Engineer: The target is U6 snRNA-associated Sm-like protein LSm6: MSLRKQTPSDFLKQIGRPVVVKLNSGVDYRGVLACLDGYMNIALEQTEEYVNGQLKNKYGDAFIRGNNVLYISTQKRRM

The starting antibody Fv, its heavy (H:) and light (L:) chains each numbered sequentially, is: VH: EVQLVESGGGLVQPGGSLRLSCAASGFTFKYSIMNWVRQAPGKGLEWVGEIIGLRKSSTTHYAESVKGRFTISRDDSKNSLYLQMNSLKTEDTAVYYCARQDFGSYFYSDDGEGGLPWGQGTTVTVSS VL: DIVMTQTPLSLSVTPGQPASISCKSSQSLLIGGYYNVLNWVLQKPGQSPQRLIYEADNRDSGVPDRFSGSGSGTDFTLKISRVEAEDVGVYYCMQVYTVWTFGQGTKLEIK

This is the structural model for those sequences.
């Protein structure tokens, strides 16, 4: 089950769209993708933190350092 | 082309202060991750700190050797990075470089870009 | 907090001969299970540092193919298949996994 690497080019089309960023810790961050670099460093806007499916915090701008990122996916359309 | 130009270096006595500047051009400075790196005479490279540009804010991190004495700031409207150095010590004597780590995949960050840019450096000498 | 250890700290190489530099990190540099966030940087005499290799094994544009990087996790190697006079300088490995940390540097000299 080895998947292809996630690279910045895989997600260029997602800038400005809702995404879910899953951290290695299991925490989800949901927000609008503002920036991404080749080391999986991520800037989000309108950011919400979820733990076990429950909203824990809301942030405006957020920075997520790439070493903590497990994956990035398209956010499902349900607010 | 991308350019980074450091300035503000000079001779200063221990306990003094100095402010370095880094002028950036040729890339989108907003959202960038910018770093200060120093090199003491005859020594290797030492990371000093970083500043991460966000839409309306920024965040900074520092090497333990400078924490509490050095402050990194940025002015996105002027494409400029600053290093305020206070309570200077002789071991702070070095060439100081600014260097970027682009933050934004739409900036053509396929990691095949040649020459991740470093500035030419500015020299800080701390001595009596 | 990540310590980068380079060996050897200096090399003296006859032109045309290979060179190999080792870099070991105190913790894994893999992001997402796939990306080794380790760069190799060369500082030629009197110049600013310049990146040669990113993500452990990708050459930057304009870097000759005699340079190659390899390794994963904690153990990394830079190889120069045939050293030329222009390769003189100090080589650093650096991690960009969290902030930046550099190895001590390896000085490459001719002869």
């Amino acid at each position: 089950m080895s998947l292809r690497k996630q690279t910045p080019s895989d997600f260029l089309k997602q800038i400005g769209r809702p995404v879910v960023v899953k951290l290695n810790s299991g925490v989800d961050y949901r927000g609008v993708l503002a920036c991404l670099d080749g080391y999986m460093n991520i800037a989000l806007e309108q950011t919400e933190e979820y733990v076990n499916g429950q909203l824990k915090n809301k942030y405006g701008d957020a920075f997520i350092r790439g070493n903590n990122v497990l994956y990035i996916s398209t956010q499902k359309r349900r607010m | 082309e991308v350019q980074l130009v450091e300035s503000g270096g000079g001779l200063v006595q221990p306990g003094g202060s100095l402010r370095l500047s880094c002028a950036a051009s040729g890339f989108t400075f907003k959202y960038s991750i910018m770093n200060w790196v120093r090199q003491a005479p005859g020594k290797g490279l030492e990371w000093v700190g970083e500043i991460i540009g966000l839409r309306k804010s920024s965040t900074t991190h520092y090497a333990e050797s400078v924490k509490g004495r050095f402050t990194i700031s940025r002015d996105d409207s002027k494409n400029s990075l600053y290093l305020q150095m206070n309570s200077l010590k002789t071991e702070d004597t070095a060439v100081y470089y600014c260097a970027r780590q682009d933050f934004g995949s739409y900036f053509y960050s396929d990691d095949g870009e040649g020459g991740l840019p470093w500035g030419q450096g500015t020299t800080v000498t701390v001595s009596s | 907090d990540i310590v980068m250890t380079q060996t050897p700290l200096s090399l003296s190489v006859t032109p045309g001969q290979p060179a190999s530099i080792s870099c070991k990190s105190s913790q894994s540099l893999l992001i997402g299970g796939y990306y080794n966030v380790l760069n190799w940087v060369l500082q030629k005499p009197g110049q600013s540092p310049q990146r040669l290799i990113y993500e452990a094994d990708n050459r930057d544009s304009g870097v000759p193919d005699r340079f190659s990087g390899s390794g994963s996790g904690t153990d990394f190697t830079l190889k120069i298949s045939r050293v030329e006079a222009e390769d003189v300088g100090v080589y650093y490995c650096m991690q960009v996994y969290t902030v930046w940390t550099f190895g001590q540097g390896t000085k490459l000299e001719i002869k």

Analyst: All structures and binding effects discussed here are predicted rather than measured.

Engineer: The first round is H:K56H. What does it do?

Analyst: H:Lys56, in CDR-H2, makes a backbone hydrogen bond to the target's Asp61. The mutant is predicted to bind more tightly and becomes the incumbent. Histidine keeps that bond and also bonds to Asp61 through its side chain, which probably secures the loop.

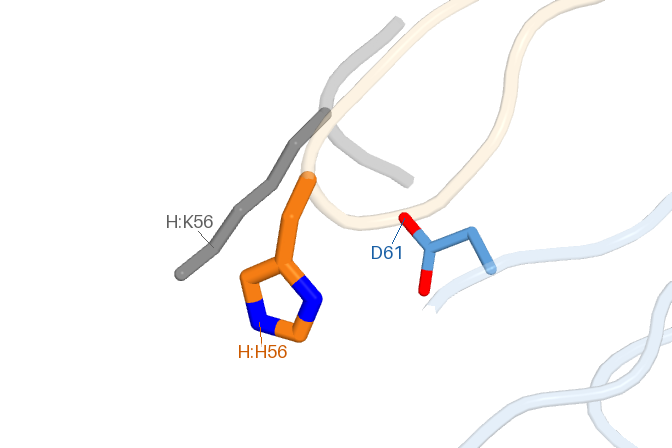
H:K56H beside target Asp61, with the old side chain gray, the new one orange and the target blue. The close-ups each come from a single predicted structure, whose polar contacts are dashed; the description keeps to bonds found in a majority of the models.

Engineer: What about H:H56K+H:D102Y+L:I31N?

Analyst: H:His56 bonds to Asp61 and H:Asp102 to target Tyr39, while L:Ile31 rests against Met40, Gly66 and Asn67. This comes out far behind in the prediction. No reliable binding arrangement emerges, but undoing the histidine and making a hydrophobic contact polar could both contribute.

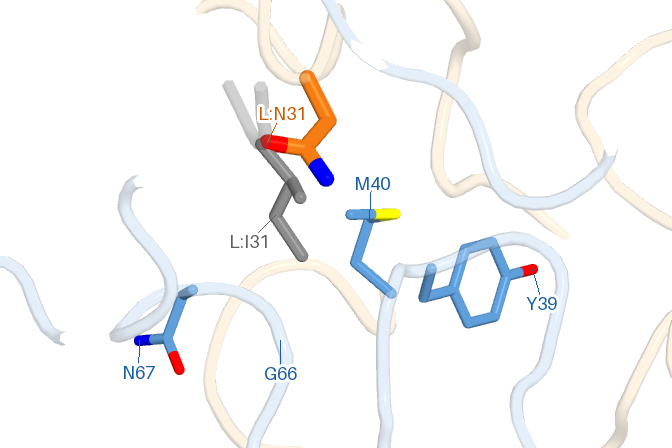
L:I31N near target Tyr39, Met40, Gly66 and Asn67.

Engineer: And H:I52F+H:S105K?

Analyst: H:Ile52 lies against target Phe63, and H:Ser105 has no lasting contact. The pair gives a much poorer predicted binder, with no dependable placement. Phenylalanine may crowd Phe63, though the lysine's effect cannot be separated.

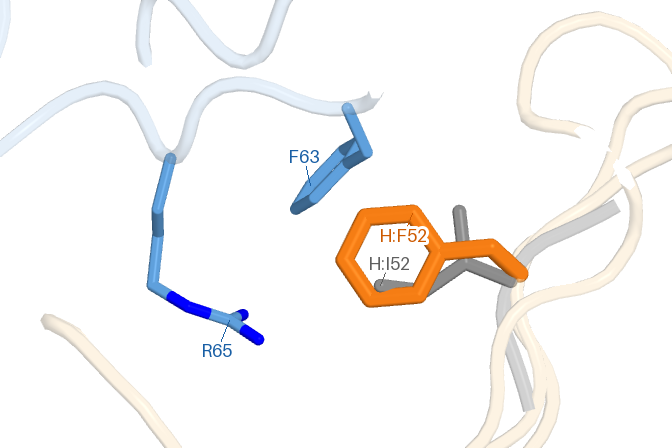
H:I52F overlaid on the earlier pose, with target Phe63 and Arg65.

Engineer: How does H:I52P+L:Y34W fare?

Analyst: It replaces the same Phe63 contact, along with L:Tyr34, which leans on target Lys5. Predicted binding is far weaker, and the geometry is uncertain. Proline might distort CDR-H2, or tryptophan might fit poorly in CDR-L1.

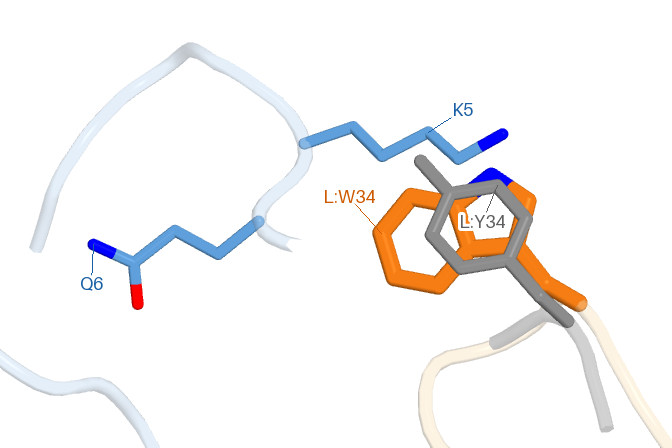
L:Y34W overlaid on the earlier pose, with target Lys5 and Gln6.

Engineer: What happens with H:R55G+H:F107L?

Analyst: H:Arg55 forms a salt bridge with target Glu45, and H:Phe107 grazes Leu12. The variant falls far behind in the prediction and finds no convincing position. Glycine cannot make the bridge and may also loosen the loop.

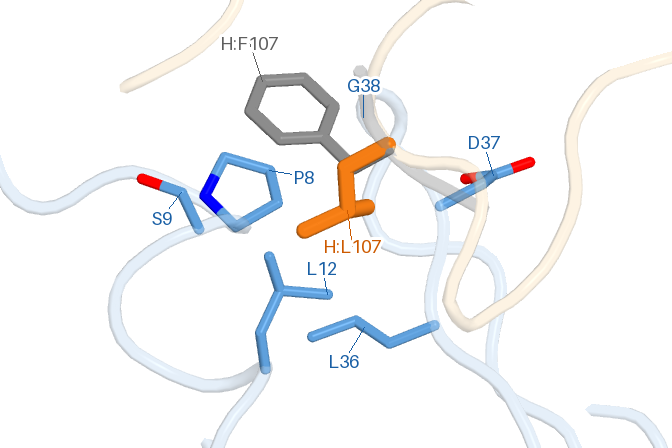
H:F107L near target Pro8, Leu12, Leu36 and Asp37.

Engineer: Next is H:S105D+L:Y34D+L:V99P.

Analyst: H:Ser105 has no regular partner, L:Tyr34 meets Lys5, and L:Val99 brushes target Arg65. The result is predicted to bind much more weakly. Without a trustworthy structure, added negative charge and proline strain in CDR-L3 are only possible causes.

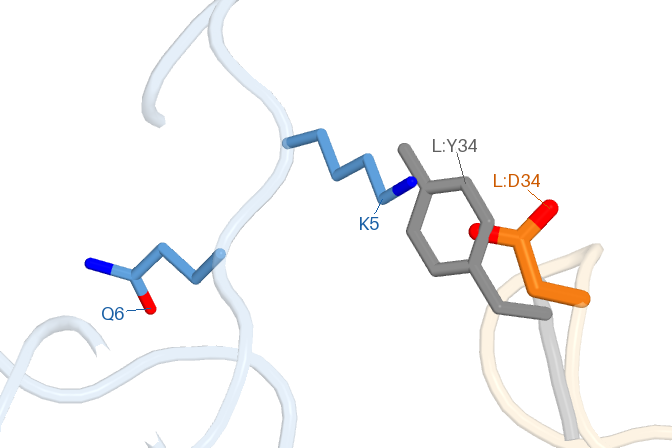
L:Y34D superimposed on the earlier pose, beside target Lys5 and Gln6.

Engineer: What of H:E50D+H:Y106F+L:V99A?

Analyst: H:Glu50 forms a salt bridge with Arg65, which L:Val99 brushes, and H:Tyr106 skims target Leu36 and Asp37. This is a far poorer predicted binder, and its placement is unresolved. The shorter aspartate may struggle to reach Arg65.

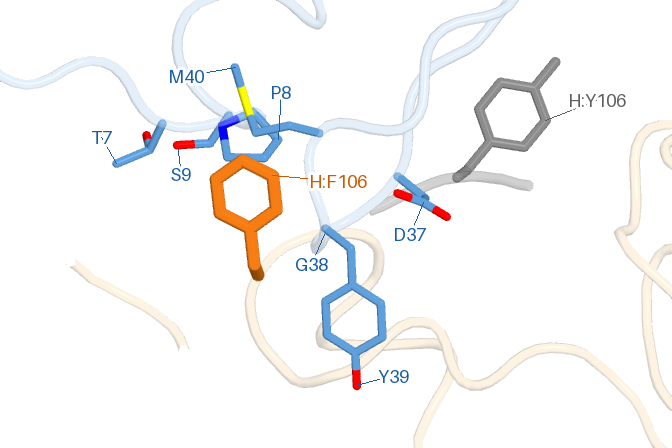
H:Y106F overlaid on the earlier pose, near target Pro8, Asp37 and Tyr39.

Engineer: And H:R55Y+H:S105N+L:N39L?

Analyst: H:Arg55 pairs with Glu45, H:Ser105 holds nothing consistently, and L:Asn39 lightly touches target Tyr39. The prediction puts this far behind, with no settled complex. Losing the charge pair and a polar neighbor of Tyr39 could both hurt.

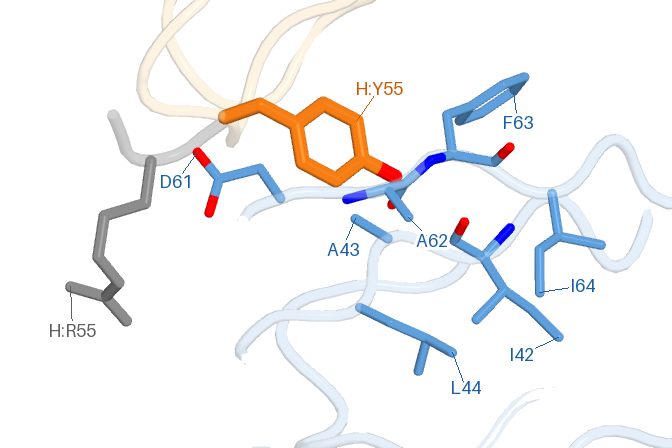
H:R55Y overlaid on the earlier pose, near target Ala43, Asp61 and Phe63.

Engineer: How about H:G104R+H:F107L+L:Y34G?

Analyst: H:Gly104 lacks a stable contact, H:Phe107 grazes Leu12, and L:Tyr34 rests on Lys5. Predicted binding is about level, so the incumbent stays. H:Arg104 just reaches Leu36, H:Leu107 loses touch, and L:Gly34 only skims Lys5. Extra packing by H:Phe103 and L:Tyr35 may offset the losses. Since H:F107L is tolerated here, H:R55G looks the likelier culprit in their shared round.

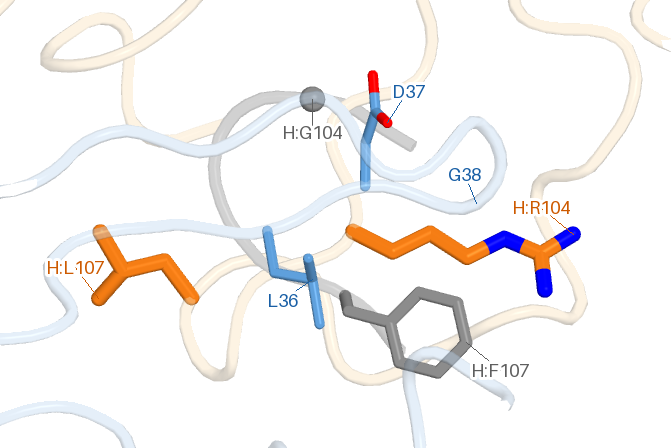
H:G104R+H:F107L near target Leu36, Asp37 and Gly38, with the old binder laid onto the new pose.

Engineer: What does L:Y35K+L:V37A do?

Analyst: In CDR-L1, L:Tyr35 sits on target Pro8 and L:Val37 on Tyr39. The pair comes out ahead in the prediction and is carried forward. L:Lys35 lies along Gly38 and Tyr39 and hydrogen-bonds to the Gly38 backbone, while L:Ala37 still meets Tyr39. Lysine's flexible chain and donor tip plausibly suit this target loop, with alanine perhaps making room.

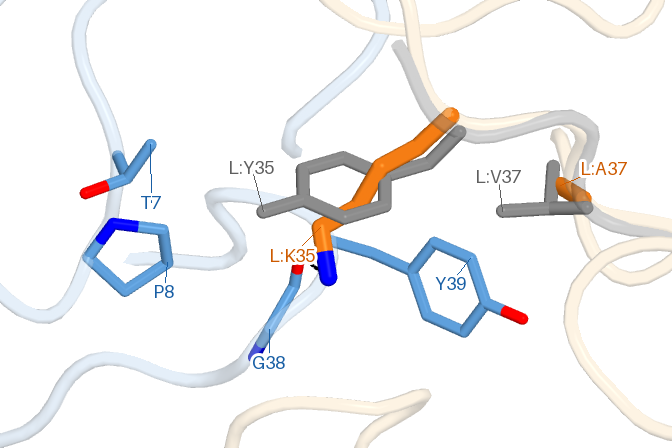
L:Y35K+L:V37A with target Thr7, Pro8, Gly38 and Tyr39.

Engineer: Next is H:F103L+H:G104R+L:G32L.

Analyst: H:Phe103 presses against Asp37, H:Gly104 has no regular partner, and L:Gly32 grazes Lys5. This is a better predicted binder and the new incumbent. L:Leu32 settles against target Met40 and Val69, while H:Leu103 has no lasting contact and H:Arg104 only skims Leu36 through Gly38. The added hydrophobic packing is the likeliest explanation, although no variant isolates it.

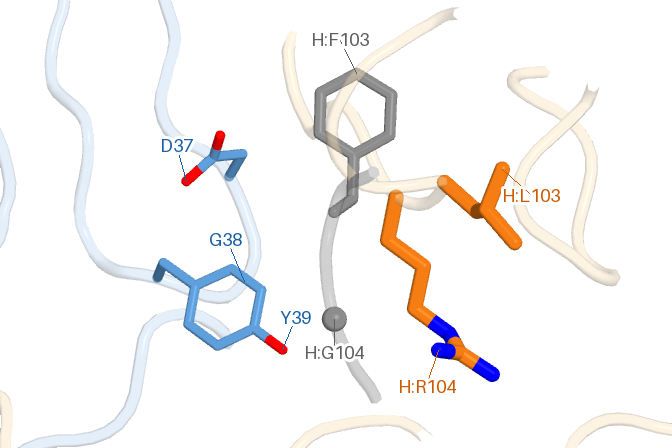
H:F103L+H:G104R beside target Asp37, Gly38 and Tyr39.

Engineer: And L:I31S alone?

Analyst: L:Ile31 now contacts Tyr39, Gly66 and Asn67. The mutant is predicted to bind far more weakly. Serine keeps only Tyr39, and the backbone hydrogen bond between L:Tyr97 and Asn67 disappears. A larger nonpolar side chain seems necessary to span this patch, which also fits the round containing L:I31N.

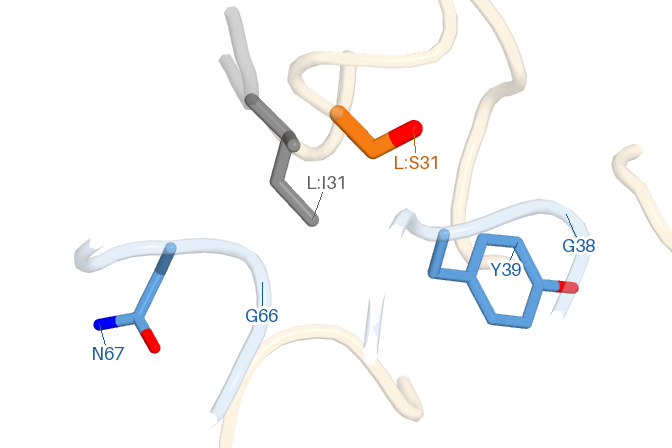
L:I31S with target Gly38, Tyr39, Gly66 and Asn67.

Engineer: What about H:G53V+H:S105Y+L:V96L?

Analyst: H:Gly53 has no stable contact, H:Ser105 now brushes target Cys35 and Leu36, and L:Val96 lies against Tyr39. The combination comes out ahead in the prediction and becomes the incumbent. H:Tyr105 rests on Leu12 and bonds backbone to backbone with Leu36, L:Leu96 keeps Tyr39, and H:Val53 remains unengaged. The ring may help seat CDR-H3 on hydrophobic surface, though the mutations share the credit.

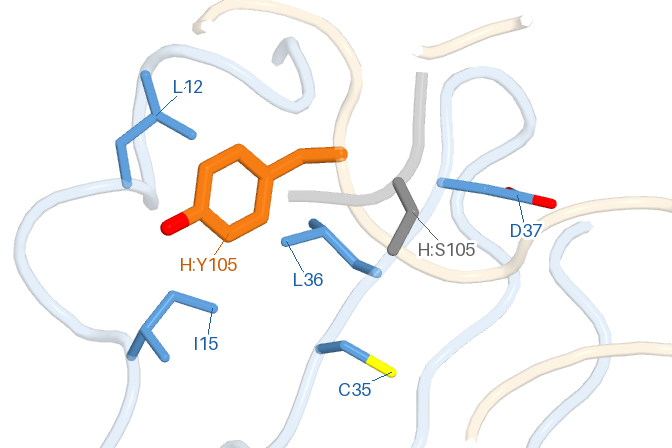
H:S105Y among target Leu12, Ile15, Cys35, Leu36 and Asp37.

Engineer: How does H:R55P+L:L32I+L:Y34S fare?

Analyst: H:Arg55 pairs with Glu45, L:Leu32 covers Met40, Val69 and Leu70, and L:Tyr34 engages Lys5 and Gln6. Predicted binding is weaker. Proline gives up Glu45, isoleucine misses Leu70, and serine holds neither Lys5 nor Gln6. Any of these losses could contribute.

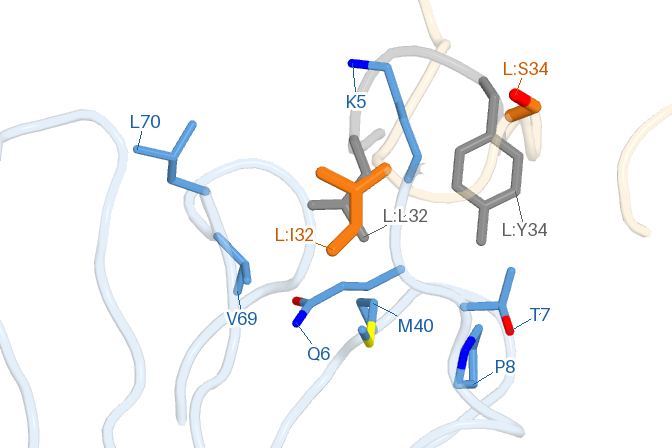
L:L32I+L:Y34S near target Lys5, Gln6, Met40, Val69 and Leu70.

Engineer: And H:E50D+L:N36Y?

Analyst: H:Glu50 bridges to Arg65, and L:Asn36 lightly touches Tyr39. This one comes out behind in the prediction. Aspartate only grazes Arg65, and the new tyrosine gains no firmer hold on Tyr39. Shortening the acid probably costs the salt bridge, consistent with the earlier H:E50D round.

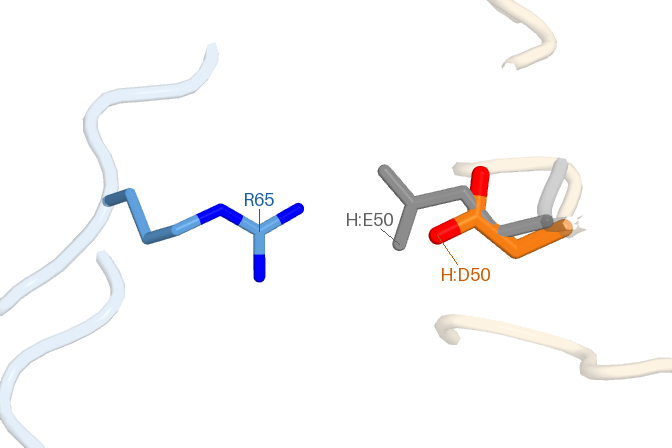
H:E50D beside target Arg65.

Engineer: What happens with H:D102Y+L:E55Q?

Analyst: H:Asp102 skims Asp37, while L:Glu55 lies against Tyr39 and makes a backbone hydrogen bond to it. The variant is a poorer predicted binder. Both replacements keep those contacts, and glutamine adds a bond to the Gly38 backbone, though L:Lys35 slips off Tyr39. The contacts do not clearly explain the drop.

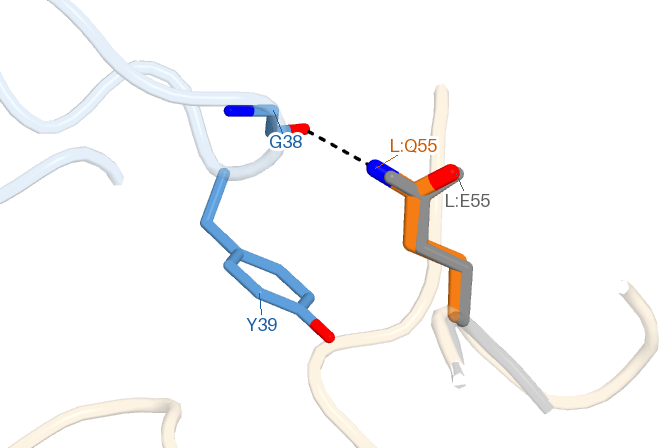
L:E55Q beside target Gly38 and Tyr39.

Engineer: What does H:R55N do?

Analyst: H:Arg55 lies along Glu45 and forms the salt bridge. Predicted binding is essentially unchanged, so the incumbent keeps arginine. Asparagine hydrogen-bonds to Glu45 instead, suggesting that a well-placed neutral donor can stand in for the charge.

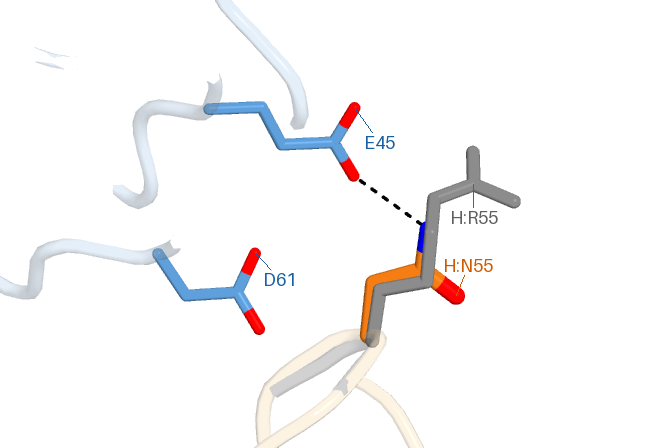
H:R55N with target Glu45 and Asp61.

Engineer: Which design is best overall?

Analyst: The one from round thirteen, predicted to bind far more tightly than the start. It carries H:G53V+H:K56H+H:F103L+H:G104R+H:S105Y and L:G32L+L:Y35K+L:V37A+L:V96L: VH: EVQLVESGGGLVQPGGSLRLSCAASGFTFKYSIMNWVRQAPGKGLEWVGEIIVLRHSSTTHYAESVKGRFTISRDDSKNSLYLQMNSLKTEDTAVYYCARQDLRYYFYSDDGEGGLPWGQGTTVTVSS VL: DIVMTQTPLSLSVTPGQPASISCKSSQSLLILGYKNALNWVLQKPGQSPQRLIYEADNRDSGVPDRFSGSGSGTDFTLKISRVEAEDVGVYYCMQLYTVWTFGQGTKLEIK

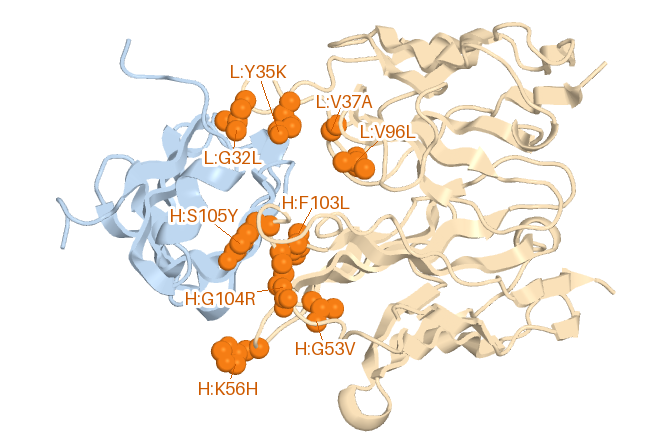
The final complex, with the target pale blue, the binder pale orange and side chains that differ from the start as orange spheres.

Engineer: What does this target want from a binder?

Analyst: The predictions favor hydrophobic packing flanked by well-placed polar groups. The clearest case is L:Ile31, spanning target Tyr39, Gly66 and Asn67. Combined mutations also support L:Leu32 on Met40, Val69 and Leu70, H:Ile52 on Phe63, and H:Tyr105 on Leu12, with L:Lys35, L:Ala37 and L:Leu96 around Tyr39.

For the target's charged residues, they favor an acid long enough to reach Arg65 at H:50, histidine at H:56 for Asp61, and arginine or asparagine at H:55 for Glu45.

They argue against a small polar residue at L:31. Less certainly, because these come only in combinations, they disfavor aspartate at H:50, phenylalanine or proline at H:52, tyrosine at H:102, and glycine, proline or tyrosine at H:55.